# A nanobody against a DUF4362 protein, change by change

The starting design is a 123-residue nanobody (VHH) that sets all three CDR loops against the strands and adjoining loops of its target, a DUF4362 domain-containing protein from Planomicrobium sp. CPCC 101079. Every structure and binding effect described here is a computational prediction, not a measurement.

Target sequence: MLDRHGELTNEERFTAFLKNVTLEKKDRINIISFTTEGDPIGNELIFDGSMIKLVVDSTKDQFGSGKVTEIMCKTIKEAESAEQIDYVLEGCNEGDGDIIVLAKWK

Starting nanobody: QVQLQESGGGLVQAGSSLRLACAATGSKYRIFIMGWYRQAPGKQRGMVAIINDGGNTKYADSVKGRFTISRDNAKNTVYLQMNSLKPEDTATYYCHADWRQYFSADASGYGYWGQGTQVTVSS

Predicted starting complex, target first:
Amino acid sequence: MLDRHGELTNEERFTAFLKNVTLEKKDRINIISFTTEGDPIGNELIFDGSMIKLVVDSTKDQFGSGKVTEIMCKTIKEAESAEQIDYVLEGCNEGDGDIIVLAKWK
Amino acid sequence: QVQLQESGGGLVQAGSSLRLACAATGSKYRIFIMGWYRQAPGKQRGMVAIINDGGNTKYADSVKGRFTISRDNAKNTVYLQMNSLKPEDTATYYCHADWRQYFSADASGYGYWGQGTQVTVSS
């Protein structure tokens, strides 16, 4: 699935992932986001049937840390505003606050 | 609600230094990128410097070597040390905090903005 600044390609794959999380069915999805300079950022969500692992690969982003990071979270939820829908990881085991993994234009 | 409180602006002579600070409070979401943007009258707002939560930085070409961005993650506070100021640096400086894990030059619909602090550099 590709995310170009809130414009999504193959959004059906993400919808299927969310459904599988609701059904407690193992799944994984890779979300490729792009920096303004065109560098790809990999965001992998791995649902093991209970928890969601977020794997962020910024190794190809000239701005990024050059590292792969992993965070374990309990669930993913939709948060809607006037102009966009945010998909938010909640119950994460590191850092302060919930994590927005994808934002979609309405 | 997220609030960004900017400080450290002012009127200085060319060649002087200033240090801007911006603290973010009340965020429900993790803030991965913080930065400074500036807007002079009649111009579009442009990126000056950004820093991620791992300490990686990016600068506009016009400020490289003169400005240094730094961040205190525990306080969600970003700083801009501005050395060798020029009249061309005169602008309103805006703090920005972004929940995205990557930089995008089109920040208008994402993250949180401060109210701005004026920096004026006289010749």
């Amino acid at each position: 699935m590709l995310d170009r600044h809130g414009e999504l390609t193959n959004e059906e794959r993400f919808t299927a992932f969310l459904k599988n999380v609701t059904l407690e069915k193992k799944d994984r999805i890779n979300i490729i986001s792009f920096t303004t300079e065109g560098d790809p950022i990999g965001n992998e969500l791995i649902f093991d049937g209970s928890m969601i692992k977020l794997v962020v690969d910024s190794t190809k982003d000239q701005f990024g840390s050059g590292k792969v990071t992993e965070i374990m979270c309990k669930t993913i939820k939709e948060a809607e505003s006037a102009e966009q829908i945010d998909y938010v990881l909640e119950g994460c085991n590191e850092g302060d606050g919930d994590i927005i993994v994808l934002a979609k234009w309405k | 609600q997220v609030q960004l409180q900017e400080s450290g602006g002012g009127l200085v002579q060319a060649g002087s230094s200033l240090r801007l600070a911006c603290a973010a409070t009340g965020s429900k979401y993790r803030i991965f990128i913080m930065g400074w943007y500036r807007q002079a009258p009649g111009k579009q707002r442009g990126m000056v410097a950004i820093i991620n939560d791992g300490g990686n930085t990016k600068y506009a070409d016009s400020v490289k070597g003169r400005f240094t961005i730094s961040r205190d993650n525990a306080k969600n506070t970003v700083y801009l040390q501005m050395n060798s100021l020029k009249p061309e640096d005169t602008a309103t400086y805006y703090c920005h905090a972004d929940w995205r894990q990557y930089f995008s030059a089109d920040a208008s619909g994402y993250g949180y903005w401060g109210q701005g602090t004026q920096v004026t550099v006289s010749s």

Numbering is sequential along each chain and follows no antibody scheme. Residues belong to the binder unless marked as the target's.

In CDR1, Tyr29, Arg30 and Phe32 lie along the target's stretch from Glu94 to Ile100. CDR2 gathers around the target loop carrying Phe63 and Ser65. CDR3 reaches from target Ile100, met by Trp99, to target Ser33, Thr35 and Thr36, met by Tyr102 and Ser104.

Each variant is built from, and compared with, the parent sequence, meaning the best design so far.

## CDR2 and the neighbouring aromatic contacts

Q: What happens to predicted binding with F32I+I50V+Y102F? Phe32 rests on target Ile99, Ile50 on target Phe63, and Tyr102 on target Ser33, Thr35 and Ile41.

A: Predicted binding gets weaker, and the starting design remains the parent. The variant cannot be placed reliably on the target. All three changes trim a contacting side chain, which may loosen the fit, but their effects cannot be separated here.

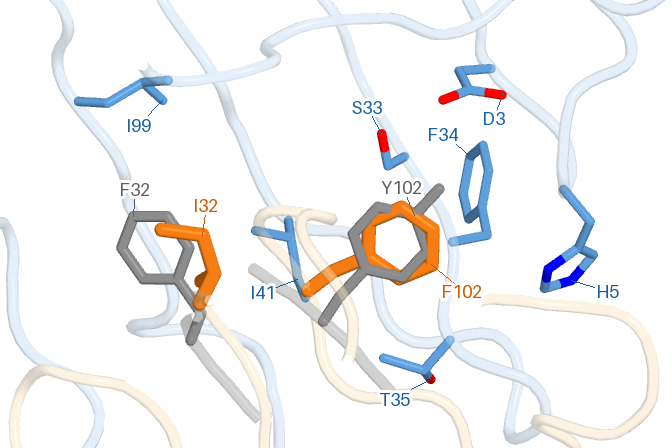
Y102F and F32I near target Ser33, Thr35, Ile41 and Ile99, with old side chains gray, new ones orange and target residues blue. Dashes in these pictures mark polar contacts in a single prediction; a bond that most other predictions lack is treated as absent in the text.

Q: How does T57M compare with the parent sequence? Thr57, in CDR2, only grazes target Phe63.

A: It is predicted to bind about as well, and is not kept. Met57 finds no lasting contact, so the longer side chain seems to add nothing to the interface.

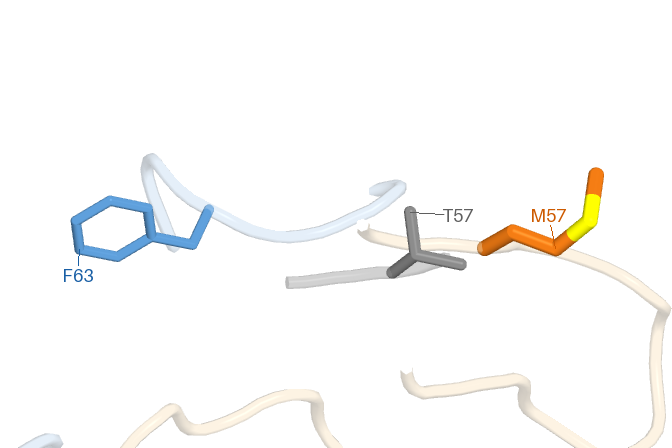
T57M beside target Phe63.

Q: What does N52D+N56Q do to modelled binding? In CDR2, Asn52 leans on target Phe63, while Asn56 lies against target Gly64 and Ser65 and hydrogen-bonds to the latter's backbone.

A: It strengthens predicted binding, and this variant becomes the parent. Asp52 forms a salt bridge with target Lys67, and Gln56 touches and hydrogen-bonds to target Ser65. Elsewhere, Arg30 gains target Asn93, Phe32 target Ile71 and Met47 target Phe63, while Ile33 loses target Phe63, Tyr102 target Ser33 and Tyr110 its bond to target His5. The new charge pair is a plausible cause, though neither change is tested alone.

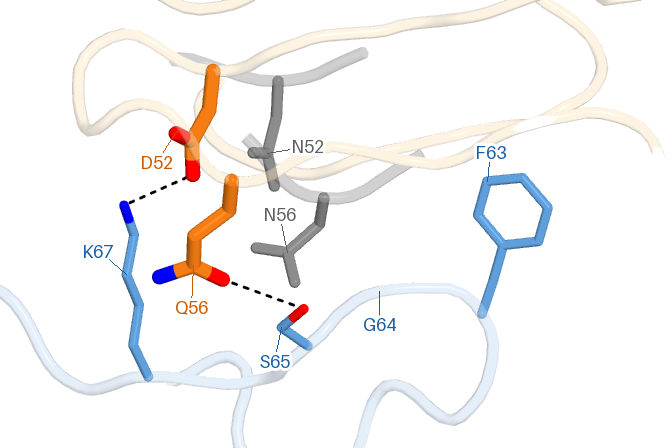
N52D and N56Q with target Phe63, Gly64, Ser65 and Lys67.

Q: Is A105W+Y110F predicted to bind more tightly than the parent sequence? In CDR3, Ala105 touches target Phe63 and bonds through its backbone to target Glu37; Tyr110 brushes target His5 and Gly6.

A: No, it is predicted to bind less tightly, and is dropped. The binder's Trp105 lies against target Glu37 without the backbone bond, and Met47 leaves target Phe63. Phe110 meets the target's His5, Gly6, Ala103 and Trp105. That added contact may not repay the disturbance from a bulky ring at binder position 105.

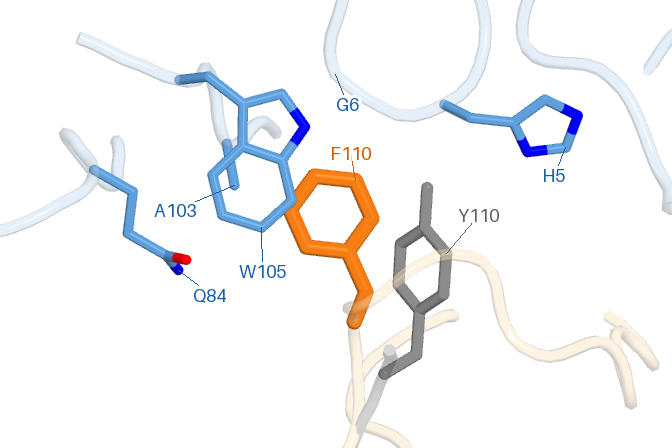
Y110F among the target's His5, Gly6, Ala103 and Trp105.

Q: Is I50H expected to be affinity-enhancing, affinity-reducing or affinity-neutral? Ile50, in CDR2, sits against target Phe63.

A: Affinity-reducing, by prediction, so Ile50 stays. His50 holds no consistent contact, although Gln101, Asp106 and Tyr110 gain hydrogen bonds to the target. A polar ring may be a poor fit in this spot near a nonpolar target side chain.

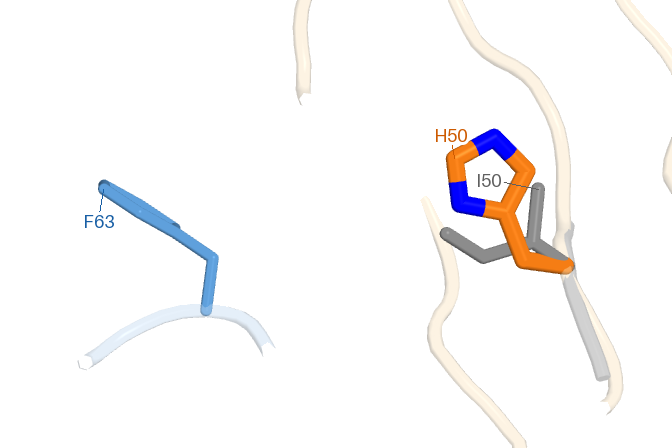
I50H beside target Phe63.

## The target's strands and flanking loops

Q: What happens to predicted binding with Y29F+A105N? Tyr29 covers target Val88, Asp98 and Ile100; Ala105 touches target Phe63 and makes its backbone bond to target Glu37.

A: Computed binding gets weaker, and the parent stands. Phe29 keeps the same partners, but Asn105 only skims target Thr36 and Glu37. Met47 and Lys58 lose interactions with target Phe63, and Phe32 leaves target Ile71. This suggests trouble at position 105, without clearing Y29F.

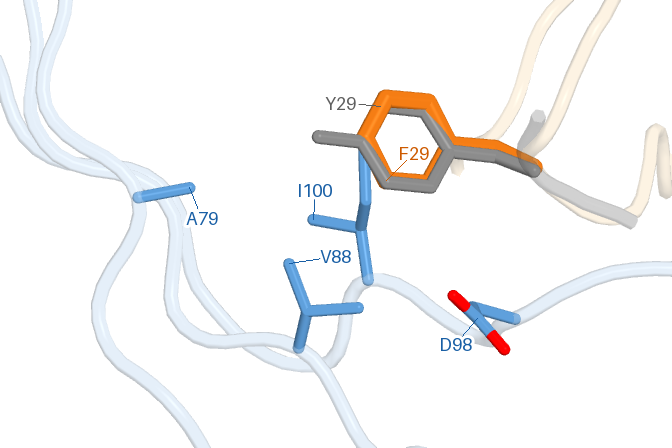
Y29F with target Val88, Asp98 and Ile100.

Q: How does Q56N+W99Y+Q101Y compare with the parent sequence? Gln56 hydrogen-bonds to target Ser65, Trp99 covers target Ile100 and Ala103, and Gln101 meets target Val56.

A: It is expected to underperform, and is set aside. The binder shifts: Asn56 touches target Ser65 without the bond, Tyr99 retains only target Ile100, and Tyr101 meets target Ile99. Tyr29 gains a bond to target Asp86, but the Asp52 salt bridge and bonds from Lys28 and Arg30 disappear. Reshaping CDR3 may pull the other loops out of position.

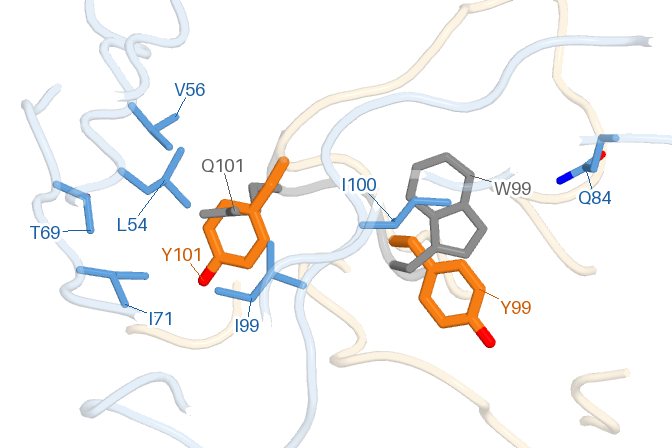
W99Y and Q101Y near target Val56, Ile99 and Ile100.

Q: What does Y102E do to computed binding? Tyr102, in CDR3, lies over target Thr35 and Ile41.

A: It greatly weakens predicted binding and is rejected. No dependable bound arrangement emerges. Glutamate removes a broad ring and puts a charge beside a nonpolar isoleucine, both probably costly.

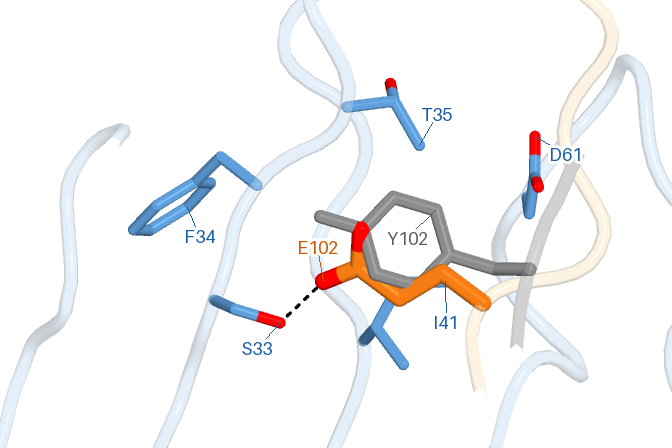
Y102E with target Ser33, Thr35, Ile41 and Asp61.

Q: Is F32E+K58L+W99H expected to bind more tightly than the parent sequence? Phe32 contacts target Ile71 and Ile99, Lys58 touches target Phe63 and bonds to its backbone, and Trp99 covers target Ile100 and Ala103.

A: No, far less tightly in the prediction, so the parent stays. The binder's position becomes uncertain. Two nonpolar contacts receive polar side chains and a hydrogen-bond donor is removed; any of these could contribute.

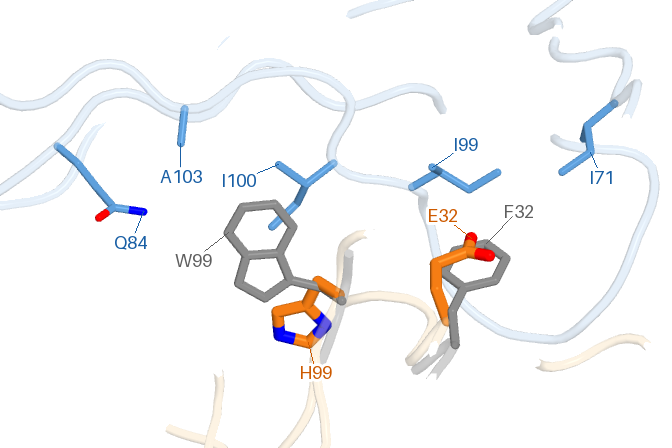
F32E and W99H near target Ile71, Ile99, Ile100 and Ala103.

Q: Does Q56Y+K58Y+W99M enhance computed affinity, reduce it or leave it alone? Gln56 bonds to target Ser65, Lys58 bonds to target Phe63, and Trp99 rests on target Ile100 and Ala103.

A: It sharply reduces predicted affinity and is discarded. With no trustworthy complex, the cause is a guess: the tyrosines may crowd the target loop, or methionine may poorly replace tryptophan's flat face.

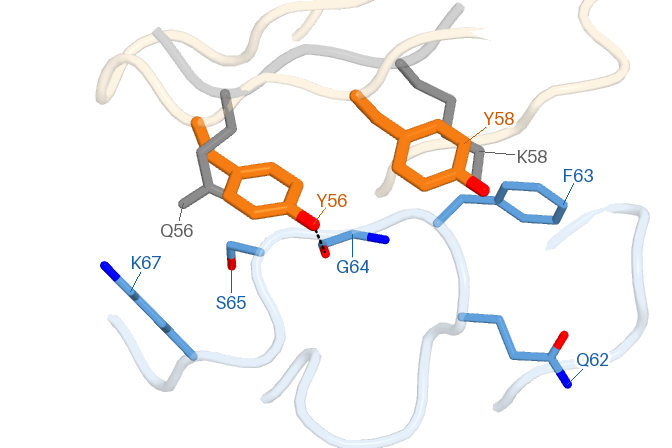
Q56Y and K58Y along target Gln62, Phe63, Gly64 and Ser65.

Q: What happens to predicted binding with K28S+S104T? Lys28, in CDR1, pairs backbone to backbone with target Asp98; Ser104, in CDR3, hydrogen-bonds to target Thr36.

A: Modelled binding gets weaker, and neither change is kept. Both bonds survive, so the contacts do not explain the loss.

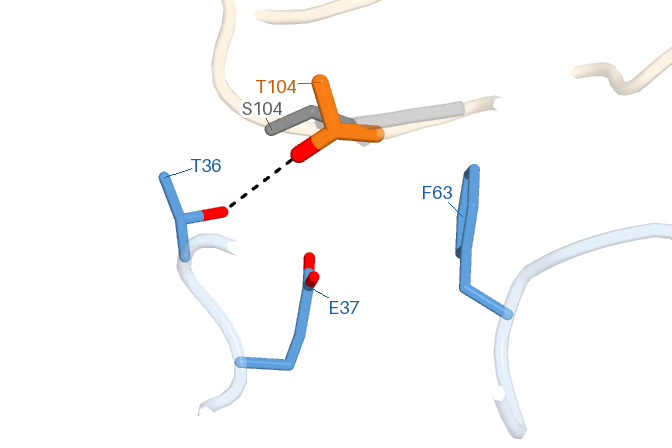
S104T with target Thr36, Glu37 and Phe63.

## CDR1 and the target's Asp98 region

Q: How does F32I alone compare with the parent sequence? Phe32 spans target Ile71 and Ile99.

A: It is predicted to fall far short, and Phe32 stays. The variant has no well-defined placement. Isoleucine is also nonpolar, so the ring's shape and reach probably matter. This change may also have contributed to the result for F32I+I50V+Y102F, although that variant has a different parent.

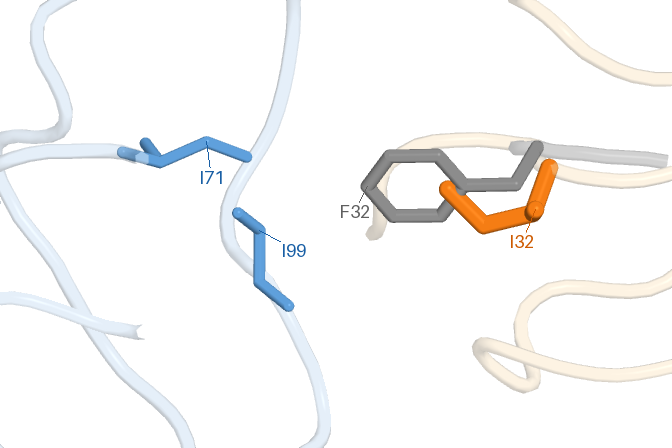
F32I beside target Ile71 and Ile99.

Q: What does K28S+Y29H+S104Y do to predicted binding? Lys28 pairs with the backbone of target Asp98, Tyr29 covers target Val88, Asp98 and Ile100, and Ser104 bonds to target Thr36.

A: It severely weakens computed binding and is dropped. No convincing complex is found. K28S also appears in the milder K28S+S104T loss, so suspicion falls on the smaller, more polar ring at 29, the bulk at 104, or both.

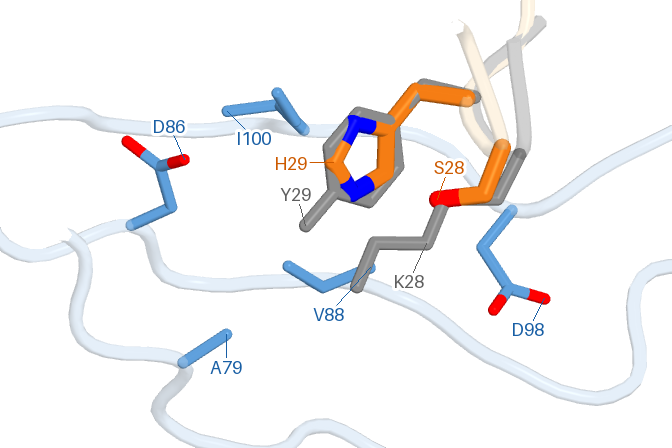
K28S and Y29H near target Asp86, Val88, Asp98 and Ile100.

Q: Is F32Y+F103I expected to bind more tightly than the parent sequence? Phe32 sits on target Ile71 and Ile99, and CDR3's Phe103 on target Phe63 and Gly64.

A: No, predicted binding is much weaker, and the parent stands. The new contacts cannot be read reliably. A hydroxyl among isoleucines could be unfavorable, as could losing the ring beside target Phe63.

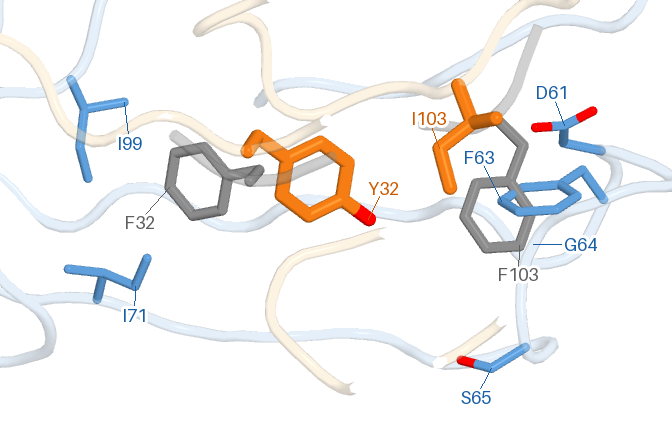
F32Y and F103I with target Phe63, Gly64, Ile71 and Ile99.

Q: Is R30N predicted to be affinity-enhancing, affinity-reducing or affinity-neutral? Arg30 bonds to the backbone of target Asn93, Glu94 and Asp96, lies along target Gly95, Asp96 and Ile99, and pairs its own backbone with that of target Asp98.

A: Strongly affinity-reducing, as computed, so Arg30 stays. The binder finds no clear position. Asparagine is probably too short to span this acidic loop, and it lacks a complementary charge.

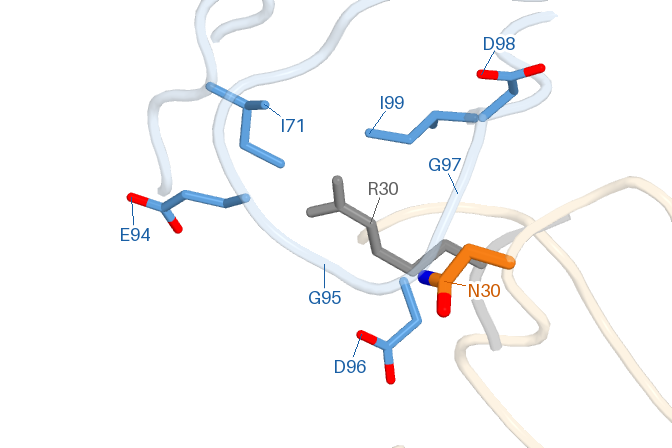
R30N beside the target stretch from Glu94 to Ile99.

Q: What happens to modelled binding with R30K+F103L? Arg30 makes that network of bonds to the target backbone, and Phe103 touches target Phe63 and Gly64.

A: Predicted binding gets far weaker, and the variant is rejected. Its placement is again unresolved. Lysine keeps the charge but lacks arginine's flat array of hydrogen-bond donors. That may matter, though losing the Phe103 ring could also be responsible.

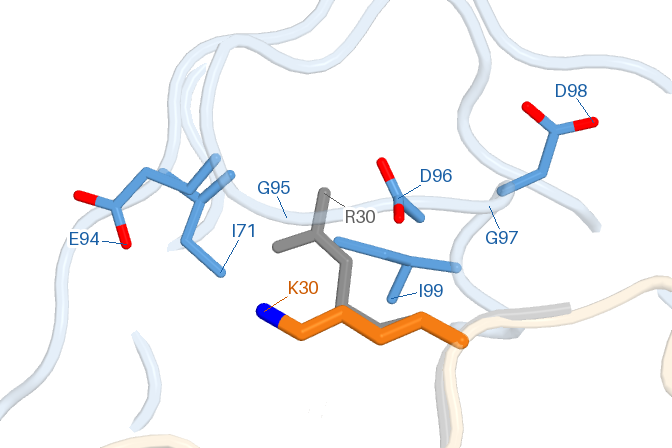
R30K near target Glu94, Asp96, Asp98 and Ile99.

## CDR3 and CDR2 across the interface

Q: How does Y102W compare with the parent sequence? Tyr102 rests on target Thr35 and Ile41.

A: It is predicted to outperform the parent and takes its place. Trp102 contacts target Ser33 and Ile41. The larger ring probably covers this strand surface better, consistent with the poor result for glutamate here.

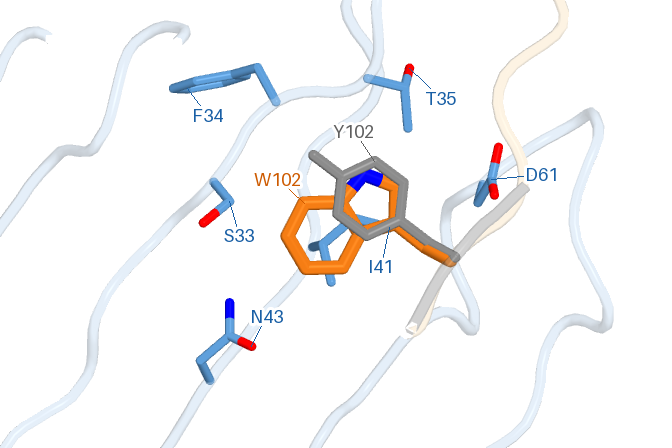
Y102W with target Ser33, Thr35 and Ile41.

Q: What does I50P do to computed binding? In the current parent, Ile50 of CDR2 has no persistent target contact.

A: It strengthens predicted binding and is carried forward. Pro50 makes no lasting contact either, while Trp102 picks up target Thr35. The effect looks indirect: proline may restrain the local backbone in a way histidine cannot, but the contacts do not establish this.

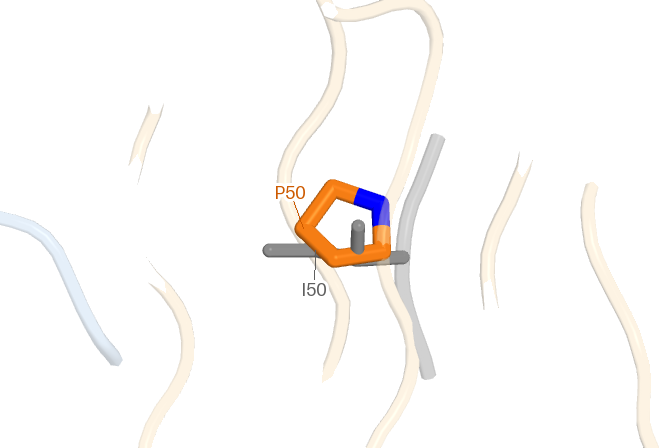
I50P, with no target residue close enough to be drawn.

Q: Is Q56N+D106N+Y110L expected to bind more tightly than the parent sequence? Gln56 lies against target Ser65; in CDR3, Asp106 grazes target Thr36 and Tyr110 grazes target His5.

A: Yes, it is predicted to bind more tightly, and becomes the parent. Asn56 stays on target Ser65, Asn106 bonds through its backbone to target Thr36, and Leu110 skims that threonine. Gln101 gains a bond to target Thr69 and Ser104 to the backbone of target Thr36, while Arg30 loses its bond to target Asn93. A better-seated CDR3 is plausible, but no single change can take the credit.

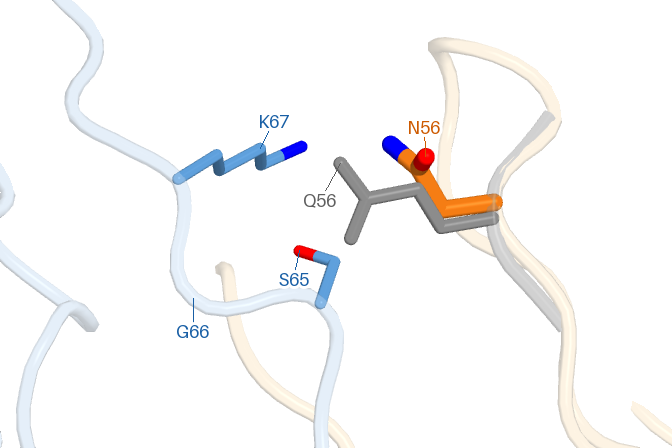
Q56N beside target Ser65, Gly66 and Lys67.

## The whole interface

The best design carries I50P+N52D+Y102W+D106N+Y110L, with position 56 back at its original asparagine. It is predicted to bind far better than the starting design, and its interface is modelled with confidence.

Final nanobody: QVQLQESGGGLVQAGSSLRLACAATGSKYRIFIMGWYRQAPGKQRGMVAPIDDGGNTKYADSVKGRFTISRDNAKNTVYLQMNSLKPEDTATYYCHADWRQWFSANASGLGYWGQGTQVTVSS

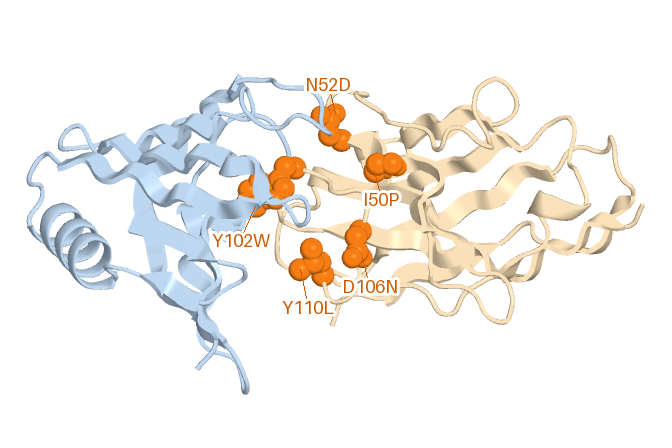
The final complex, with the target pale blue, the binder pale orange and side chains that differ from the start as orange spheres.

The predictions favor aromatic side chains over the target's nonpolar strand residues: Tyr29 on target Val88 and Ile100, Phe32 on target Ile71 and Ile99, Trp99 on target Ile100 and Ala103, and Trp102 on target Ile41. They also favor Arg30, long and positively charged, along the target's acidic loop. Single changes support the choices at 30, 32 and 102, and proline at 50; the other preferences rest on combined changes and modelled contacts.

Around target Phe63, the favored design keeps Met47, Lys58, Phe103 and a small Ala105. Acidic Asp52 and Asp53 pair with target Lys67, Gln101 bonds to target Thr69, and binder residues 104 to 106 hydrogen-bond to target Thr36 and Glu37.

The predictions argue against shortening Arg30, replacing the Phe32 ring with a branched chain, placing an acid at 102 or putting histidine at 50. Less directly, they discourage smaller side chains at 99 and 103 and larger ones at 104 and 105.